Mutational analysis of a minibinder designed against a bacterial Sel1 repeat family protein

The target was a bacterial Sel1 repeat family protein with the sequence: MAKFDPHELGPVIAGILSGAPPMPLDAGAPNSQMADRLRGLTADGLFPGQTINDPDMAAACLAAMWLRHGFLDDAHTLCQAIHTPTGSYWHGIMHRREGDYSNAKYWFRRVGDHPVFATLGAAARDIAALGDGPAARTMAAQDAWDPFYFIDMCEIAVGAGKPDDLLWRQVQRAEWEILFTFCRSGAIRGDRS

The starting design was a 90-residue minibinder with the sequence: MDFERLARALYPVLKEMGISEEEIQYFLGFLRRLAERGDRRFLRHFNNFLRGYFNAVRLARLFLRILKDAGKLEGFSEKSREIIEKFLYK

Computed backbone of the complex, before any changes:
Amino acid sequence: MAKFDPHELGPVIAGILSGAPPMPLDAGAPNSQMADRLRGLTADGLFPGQTINDPDMAAACLAAMWLRHGFLDDAHTLCQAIHTPTGSYWHGIMHRREGDYSNAKYWFRRVGDHPVFATLGAAARDIAALGDGPAARTMAAQDAWDPFYFIDMCEIAVGAGKPDDLLWRQVQRAEWEILFTFCRSGAIRGDRS
Amino acid sequence: MDFERLARALYPVLKEMGISEEEIQYFLGFLRRLAERGDRRFLRHFNNFLRGYFNAVRLARLFLRILKDAGKLEGFSEKSREIIEKFLYK
């Protein structure tokens, strides 16, 4: 799997991701130092000097930046306006972070079989193979990515007072990076090749 | 526990949805019982509201979700239940 490197994604994206705090499994705290920067940003502004060929994918990238910094309301507003399976994906992630796990599952049912699931499933198995315990072994043995299983694992970890669980946070980060890369590619290229 | 602050934040949200006064008091009564027993899910959401991380609309949705999960939506009229169900999947 290709390594996620913010410095290859242009100066605006690299700047927004530089020093971003780790994402917990729950809502966490908004990174208030970034609020003004993110409010001054448009979806086009993420990609200076580039033509946007898919505005929904560009909007999804902006929603991902709000979410990366813990601004769930702003991410939510953007996701509600993106009427695609990928928009539903970010929408479901937002509800999973806030702890509305039933709503997260509702939006993941609207995602359907997403193109990133194969890549994410492989990444999640590799991460879980380095982990310990029965939940790690279950994830490592899965044939296909199961977003509903991951929602359940987040709910269990948060309910047990462990929103900073390392295994699931690594999987969550892989999910964010893989889906963001898919959205960025779609925003700029617009083709399916 | 500052339940009165919670009630003042949630009341206008439900009123604007068109939920009756009696039904709002039913909802707030349910939340008061959760607060009294120290329900962990309730406290987590309420603490995020007190910290300014959650606005009142998000808080209302999350607490109505808890009420639905507890099987307590039957305390609302059919019209109010339809309004609430639509709100829950925002």

All structures and binding outcomes described here were predicted by computation, not measured.

The first candidate carried Leu59Val, whose predicted effect was stronger binding. Neither leucine nor valine at this helix 4 position made a lasting target contact. However, neighboring binder Arg58 gained a hydrogen bond to target His76, while binder Tyr53 lost contact with target Gly28. The smaller side chain may have acted indirectly by changing how the helix settled. The mutation was retained.

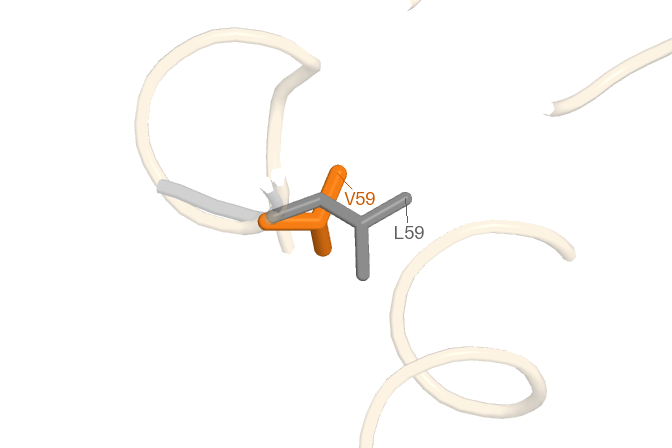
Leu59Val is shown with the old side chain in gray and the new in orange; target residues, blue in other close-ups, are too distant to be drawn. The close-ups each come from a single predicted structure, whose polar contacts are dashed; only those that persist from model to model count as bonds in the text.

Arg58Asn in helix 4 was expected to lower affinity relative to the best design so far. Arginine had lain against target Leu72 and formed salt bridges with Asp73 and Glu98. Asparagine hydrogen-bonded to target Asp73 and His76 but lost Leu72 and Glu98, probably because it was too short to span the site. It was not kept.

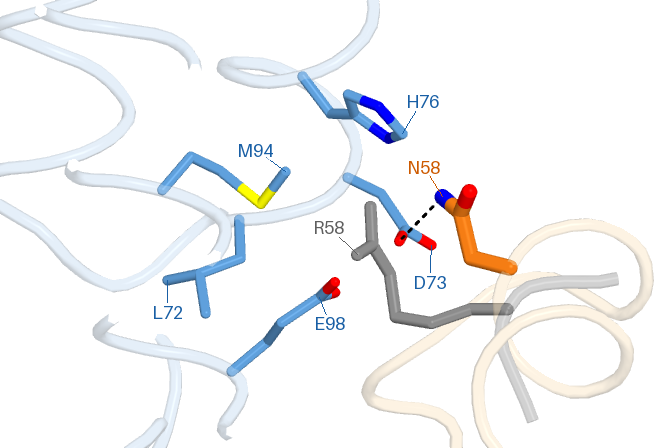
Arg58Asn is shown with target Leu72, Asp73, His76, Met94 and Glu98.

A candidate combining the loop mutations Phe54Tyr and Tyr89Glu was predicted to bind far more weakly. Binder Phe54 had contacted target Ala27, Leu72 and Glu98, and binder Tyr89 had rested against target Asn103 and Tyr106. The variant could not be placed reliably on the target, so no new contacts explained the loss. Both mutations were dropped.

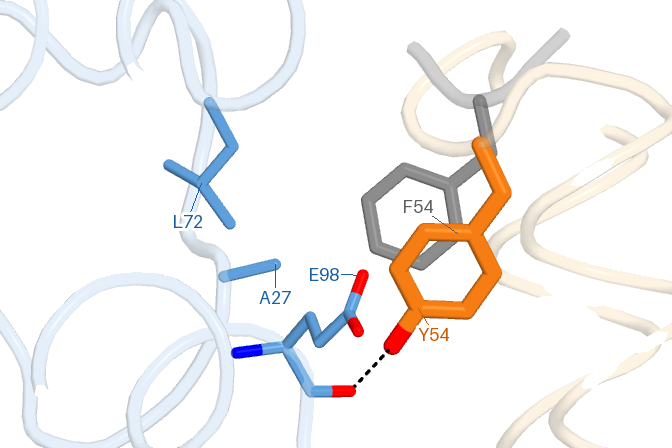
Phe54Tyr is shown with target Ala27, Leu72 and Glu98.

The pair Arg58Gln and Lys90Thr was computed to be strongly affinity-enhancing. Gln58 gave up the arginine's salt bridges but lay against target Asp73 and hydrogen-bonded to Glu98, which the shorter asparagine had missed. At the binder's C-terminus, the backbone of residue 90 kept its hydrogen bond to target His76 and exchanged Gln80 and His91 for His95 and Asn103. Either change could have produced the gain, and both were carried forward.

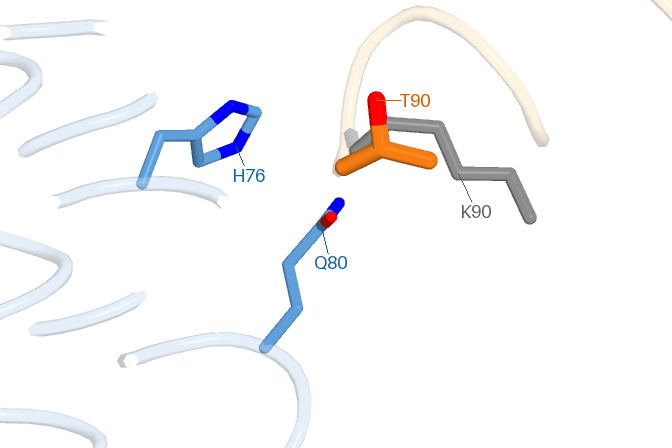
Lys90Thr is shown with target His76 and Gln80.

Glu16Ala, when modelled in the best design so far, seemed inconsequential for binding. Neither side chain at this helix 1 position engaged the target steadily, consistent with a charge that mattered little to the interface. Glutamate was retained.

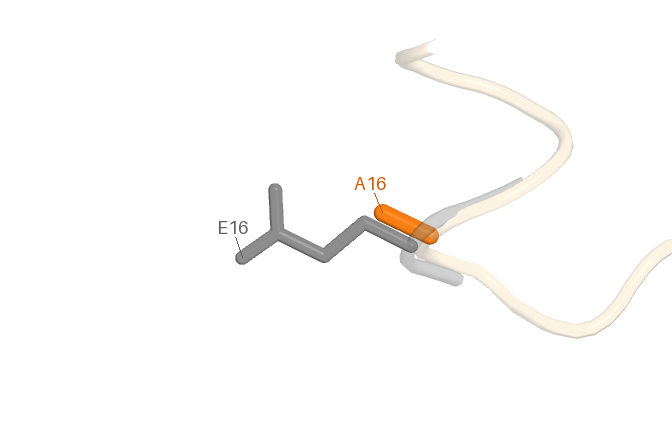
Glu16Ala is shown with no target residue near enough to be drawn.

With Phe54Leu and Leu88Phe, the binder's predicted grip loosened greatly. Leu54 still touched target Ala27 but no longer Glu98, which also lost its contact with binder Leu62. New packing by binder Tyr53 and Gln58 evidently did not compensate. In helix 5, residue 88 kept its backbone hydrogen bond to target Asn103. The contacts suggested a cost to removing the ring at position 54, although the bulkier Phe88 could also have contributed. Neither was kept.

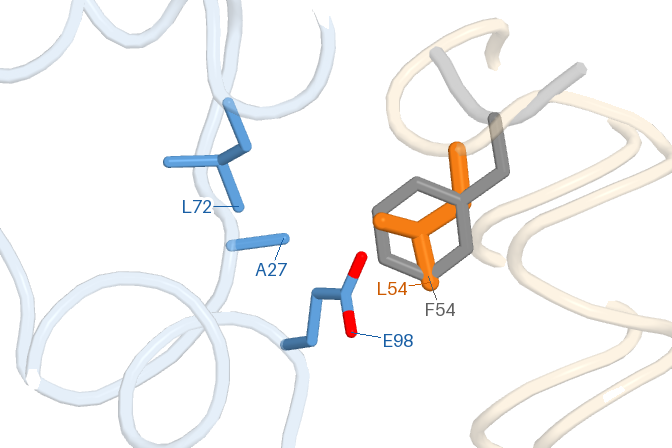
Phe54Leu is shown with target Ala27, Leu72 and Glu98.

The expected effect of Phe54Tyr together with Gln58His was much weaker binding. Tyr54 only grazed target Ala27 and Glu98, against which phenylalanine had packed, whereas His58 hydrogen-bonded to both Asp73 and Glu98 of the target. Added polar contacts may have failed to offset a poorly seated ring, but the two effects could not be separated. The candidate was discarded.

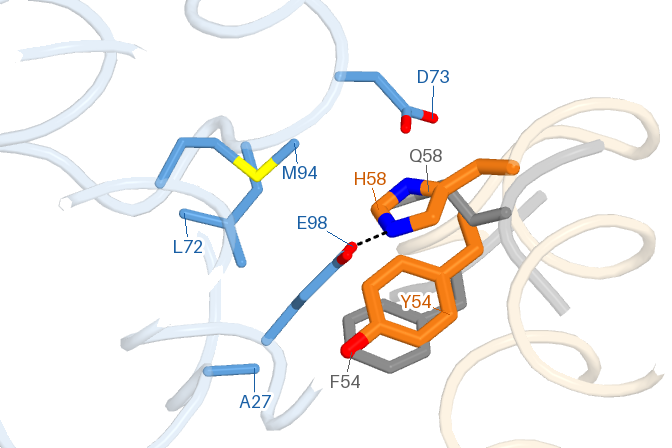
Gln58His and Phe54Tyr are shown with target Ala27, Leu72, Asp73, Met94 and Glu98.

Asn55Thr and Tyr89Thr in the binder's loops were expected to lower affinity sharply. Asn55 had hydrogen-bonded to target Asp73, and Tyr89 had offered a broad aromatic face to target Asn103 and Tyr106. Short, branched threonine may have suited neither role, though no dependable binding arrangement emerged to show this. The pair was rejected.

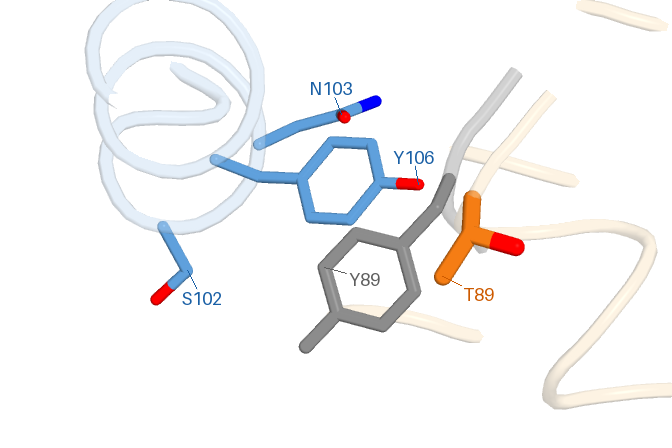
Tyr89Thr is shown with target Ser102, Asn103 and Tyr106, with the variant overlaid on the earlier design's pose.

Compared with the best design so far, the candidate carrying Phe54Tyr and Asn55Ser was modelled as binding more weakly. Tyr54 preserved the packing against target Ala27 and Glu98 and added a hydrogen bond to the Glu98 backbone. Ser55, like asparagine, hydrogen-bonded to target Asp73. These contacts did not account for the decline, and the mutations were dropped.

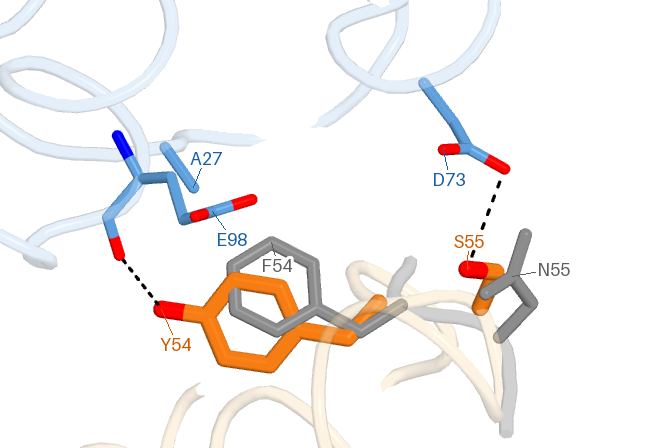
Phe54Tyr and Asn55Ser are shown with target Ala27, Asp73 and Glu98.

The combination of Arg33Glu and Ala35Lys was predicted to be affinity-enhancing. Both positions lay in helix 2 and had no persistent target contact before or after mutation, so direct interactions offered no explanation. The redistributed charges may have influenced the binder's own fold or its longer-range electrostatics. Both mutations joined the best design so far.

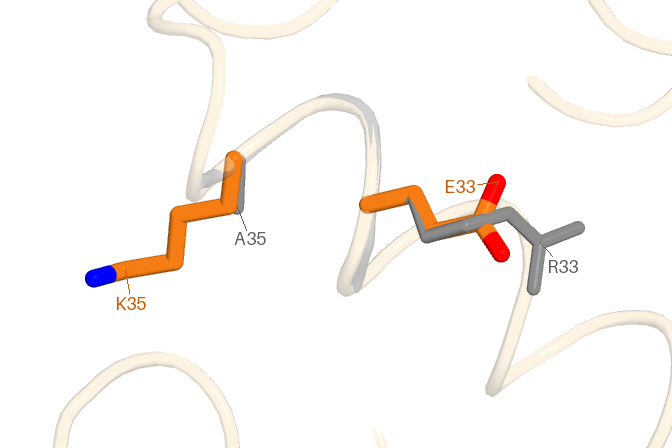
Arg33Glu and Ala35Lys are shown with no target residue near enough to be drawn.

Tyr89Asn and Thr90Ile, when modelled in that design, appeared highly unfavorable to binding. Tyr89 had leaned on target Asn103 and Tyr106, while the Thr90 backbone had bonded to target His76, His95 and Asn103. No trustworthy complex was obtained. Because isoleucine retains the same backbone groups, loss of the aromatic ring was the more plausible cause. Neither mutation was adopted.

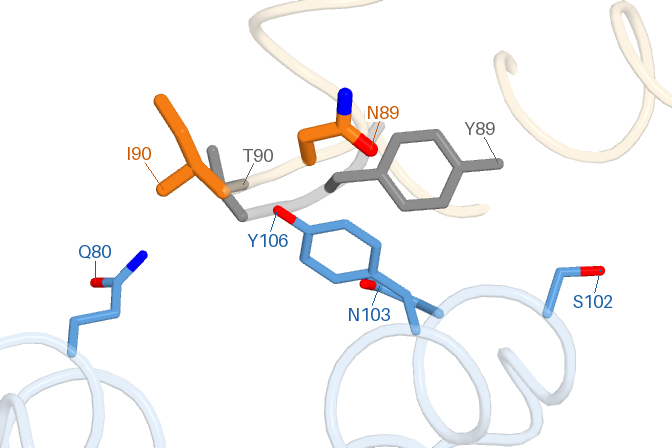
Thr90Ile and Tyr89Asn are shown with target Gln80, Ser102, Asn103 and Tyr106, with the variant overlaid on the earlier design's pose.

With Leu62Asn and Tyr89Ala, the computed grip on the target loosened severely. Leu62 in helix 4 had rested against target Glu98 and Asp100. The pair made this nonpolar side chain polar and removed the ring beside target Tyr106, probably weakening both packing sites. The variant's position on the target was uncertain, and it was set aside.

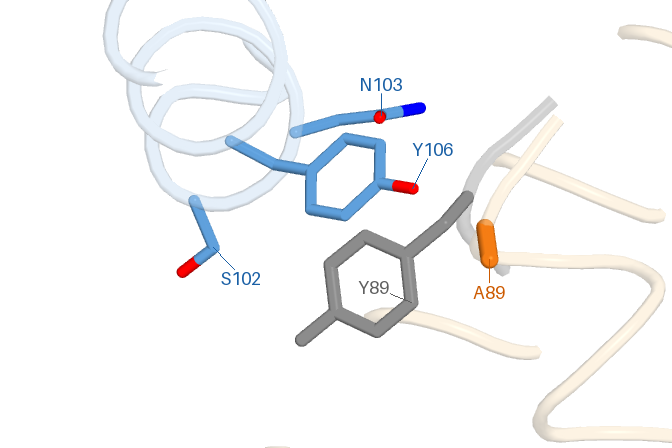
Tyr89Ala is shown with target Ser102, Asn103 and Tyr106, with the variant overlaid on the earlier design's pose.

The predicted effect of Gln58Met with Arg61Glu, both in helix 4, was far weaker binding. Arg61 had formed salt bridges with target Glu98 and Asp100, which a glutamate would probably repel. Methionine also lacked the amide through which Gln58 had bonded to target Glu98. No reliable placement was found to distinguish these explanations, and the candidate was rejected.

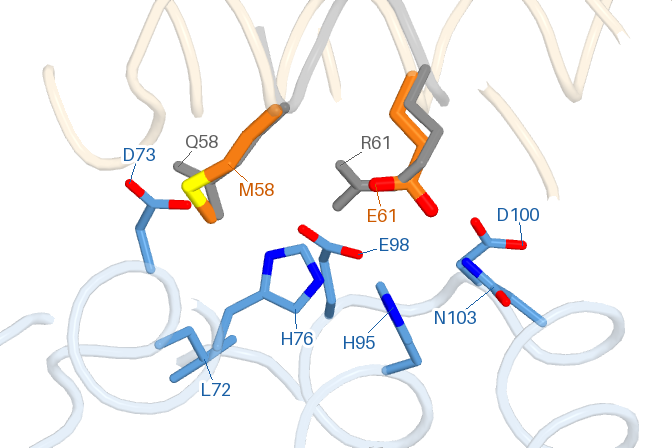
Arg61Glu and Gln58Met are shown with target residues including Asp73, Glu98 and Asp100, with the variant overlaid on the earlier design's pose.

Arg44Lys and Leu88Phe in the binder were expected to reduce affinity greatly. In helix 3, residue 44 left target Val158 for a salt bridge with target Asp26, while Phe88 kept the backbone bond to target Asn103. Elsewhere, binder Arg61 lost its salt bridge to target Asp100, and binder Thr90 lost its bond to Asn103. These losses may have outweighed the new ion pair. Both mutations were dropped.

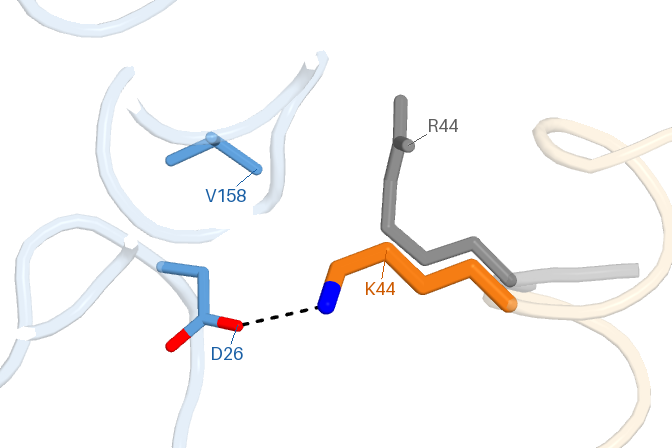
Arg44Lys is shown with target Asp26 and Val158.

The candidate with Tyr53Arg and Asn55Thr was predicted to bind much more weakly than the best design so far. Tyr53 had covered Ala29 and Pro30 in a target loop, whereas arginine contacted Gly28 and Ala29. Thr55 touched target Asp73 without hydrogen-bonding to it. Losing the aromatic contact with proline, the hydrogen bond or both could explain the result. Neither was retained.

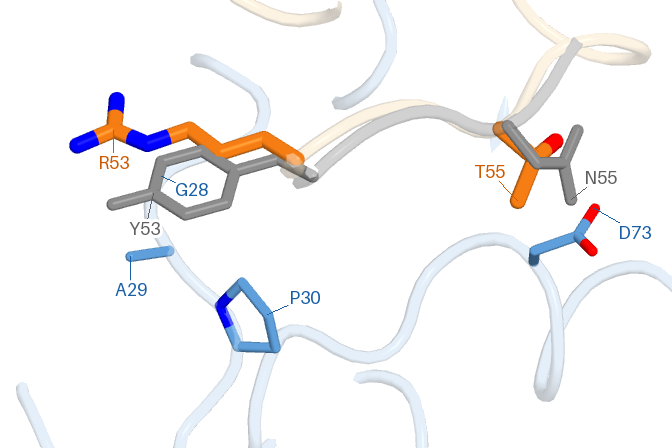
Tyr53Arg and Asn55Thr are shown with target Gly28, Ala29, Pro30 and Asp73.

Arg65Lys in helix 4 was computed to be strongly affinity-lowering. Lysine preserved the salt bridge to target Asp100 and hydrogen-bonded to target Ser102, against which arginine had packed. This modest difference did not readily explain so large a loss, although arginine's broad, flat guanidinium group may have fitted the site better. Arginine was kept.

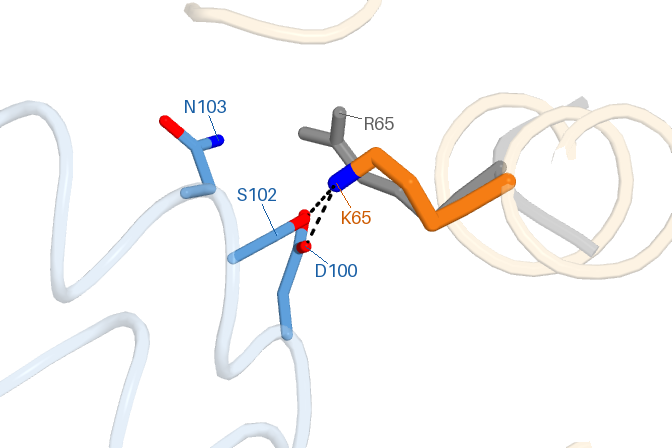
Arg65Lys is shown with target Asp100, Ser102 and Asn103.

Gln58Arg and Thr90Ile, when modelled in the best design so far, seemed unfavorable to binding. Arg58 regained salt bridges with target Asp73 and Glu98 and contacted Leu72, while Ile90 kept the backbone bonds to target His76, His95 and Asn103. The contacts gave no clear reason for the decline, which could have come from either mutation. The pair was not adopted.

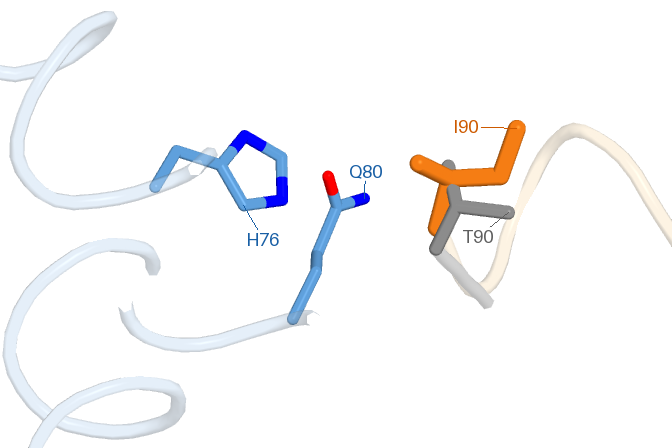
Thr90Ile is shown with target His76 and Gln80.

The best design overall combined Arg33Glu, Ala35Lys, Arg58Gln, Leu59Val and Lys90Thr. It was predicted to bind far better than the starting design, with a confidently modelled interface. Its sequence was: MDFERLARALYPVLKEMGISEEEIQYFLGFLRELKERGDRRFLRHFNNFLRGYFNAVQVARLFLRILKDAGKLEGFSEKSREIIEKFLYT

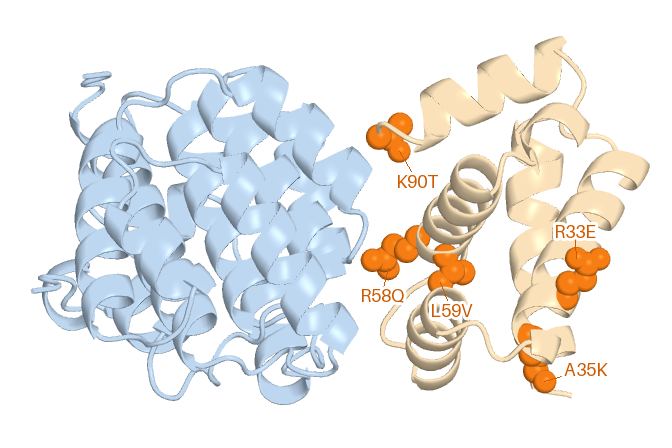
The final complex is shown with the target in pale blue, the binder in pale orange and side chains that differ from the start as orange spheres.

Taken together, the predictions favored a binder whose helix 4 met the target's acidic Asp73, Glu98 and Asp100 with glutamine at 58, arginines at 61 and 65, and nonpolar leucine at 62. In the preceding loop, they favored Tyr53 against target Ala29 and Pro30, Phe54 against Ala27 and Glu98, and Asn55 hydrogen-bonded to Asp73, with binder Arg44 in helix 3 lying against target Val158. At the C-terminus, the preferred arrangement placed aromatic Tyr89 against target Asn103 and Tyr106, flanked by backbone hydrogen bonds from Leu88 and Thr90. Binder Val59 and the Glu33 and Lys35 pair were favored without steady target contact.

The predictions argued most directly against asparagine at 58 and lysine at 65, each tested alone. They also disfavored candidates that replaced Phe54, made position 61 acidic, or introduced threonine at 55 or phenylalanine at 88, and every candidate lacking Tyr89 failed to settle reliably on the target. Those changes always came in pairs, so their individual costs remained inferences.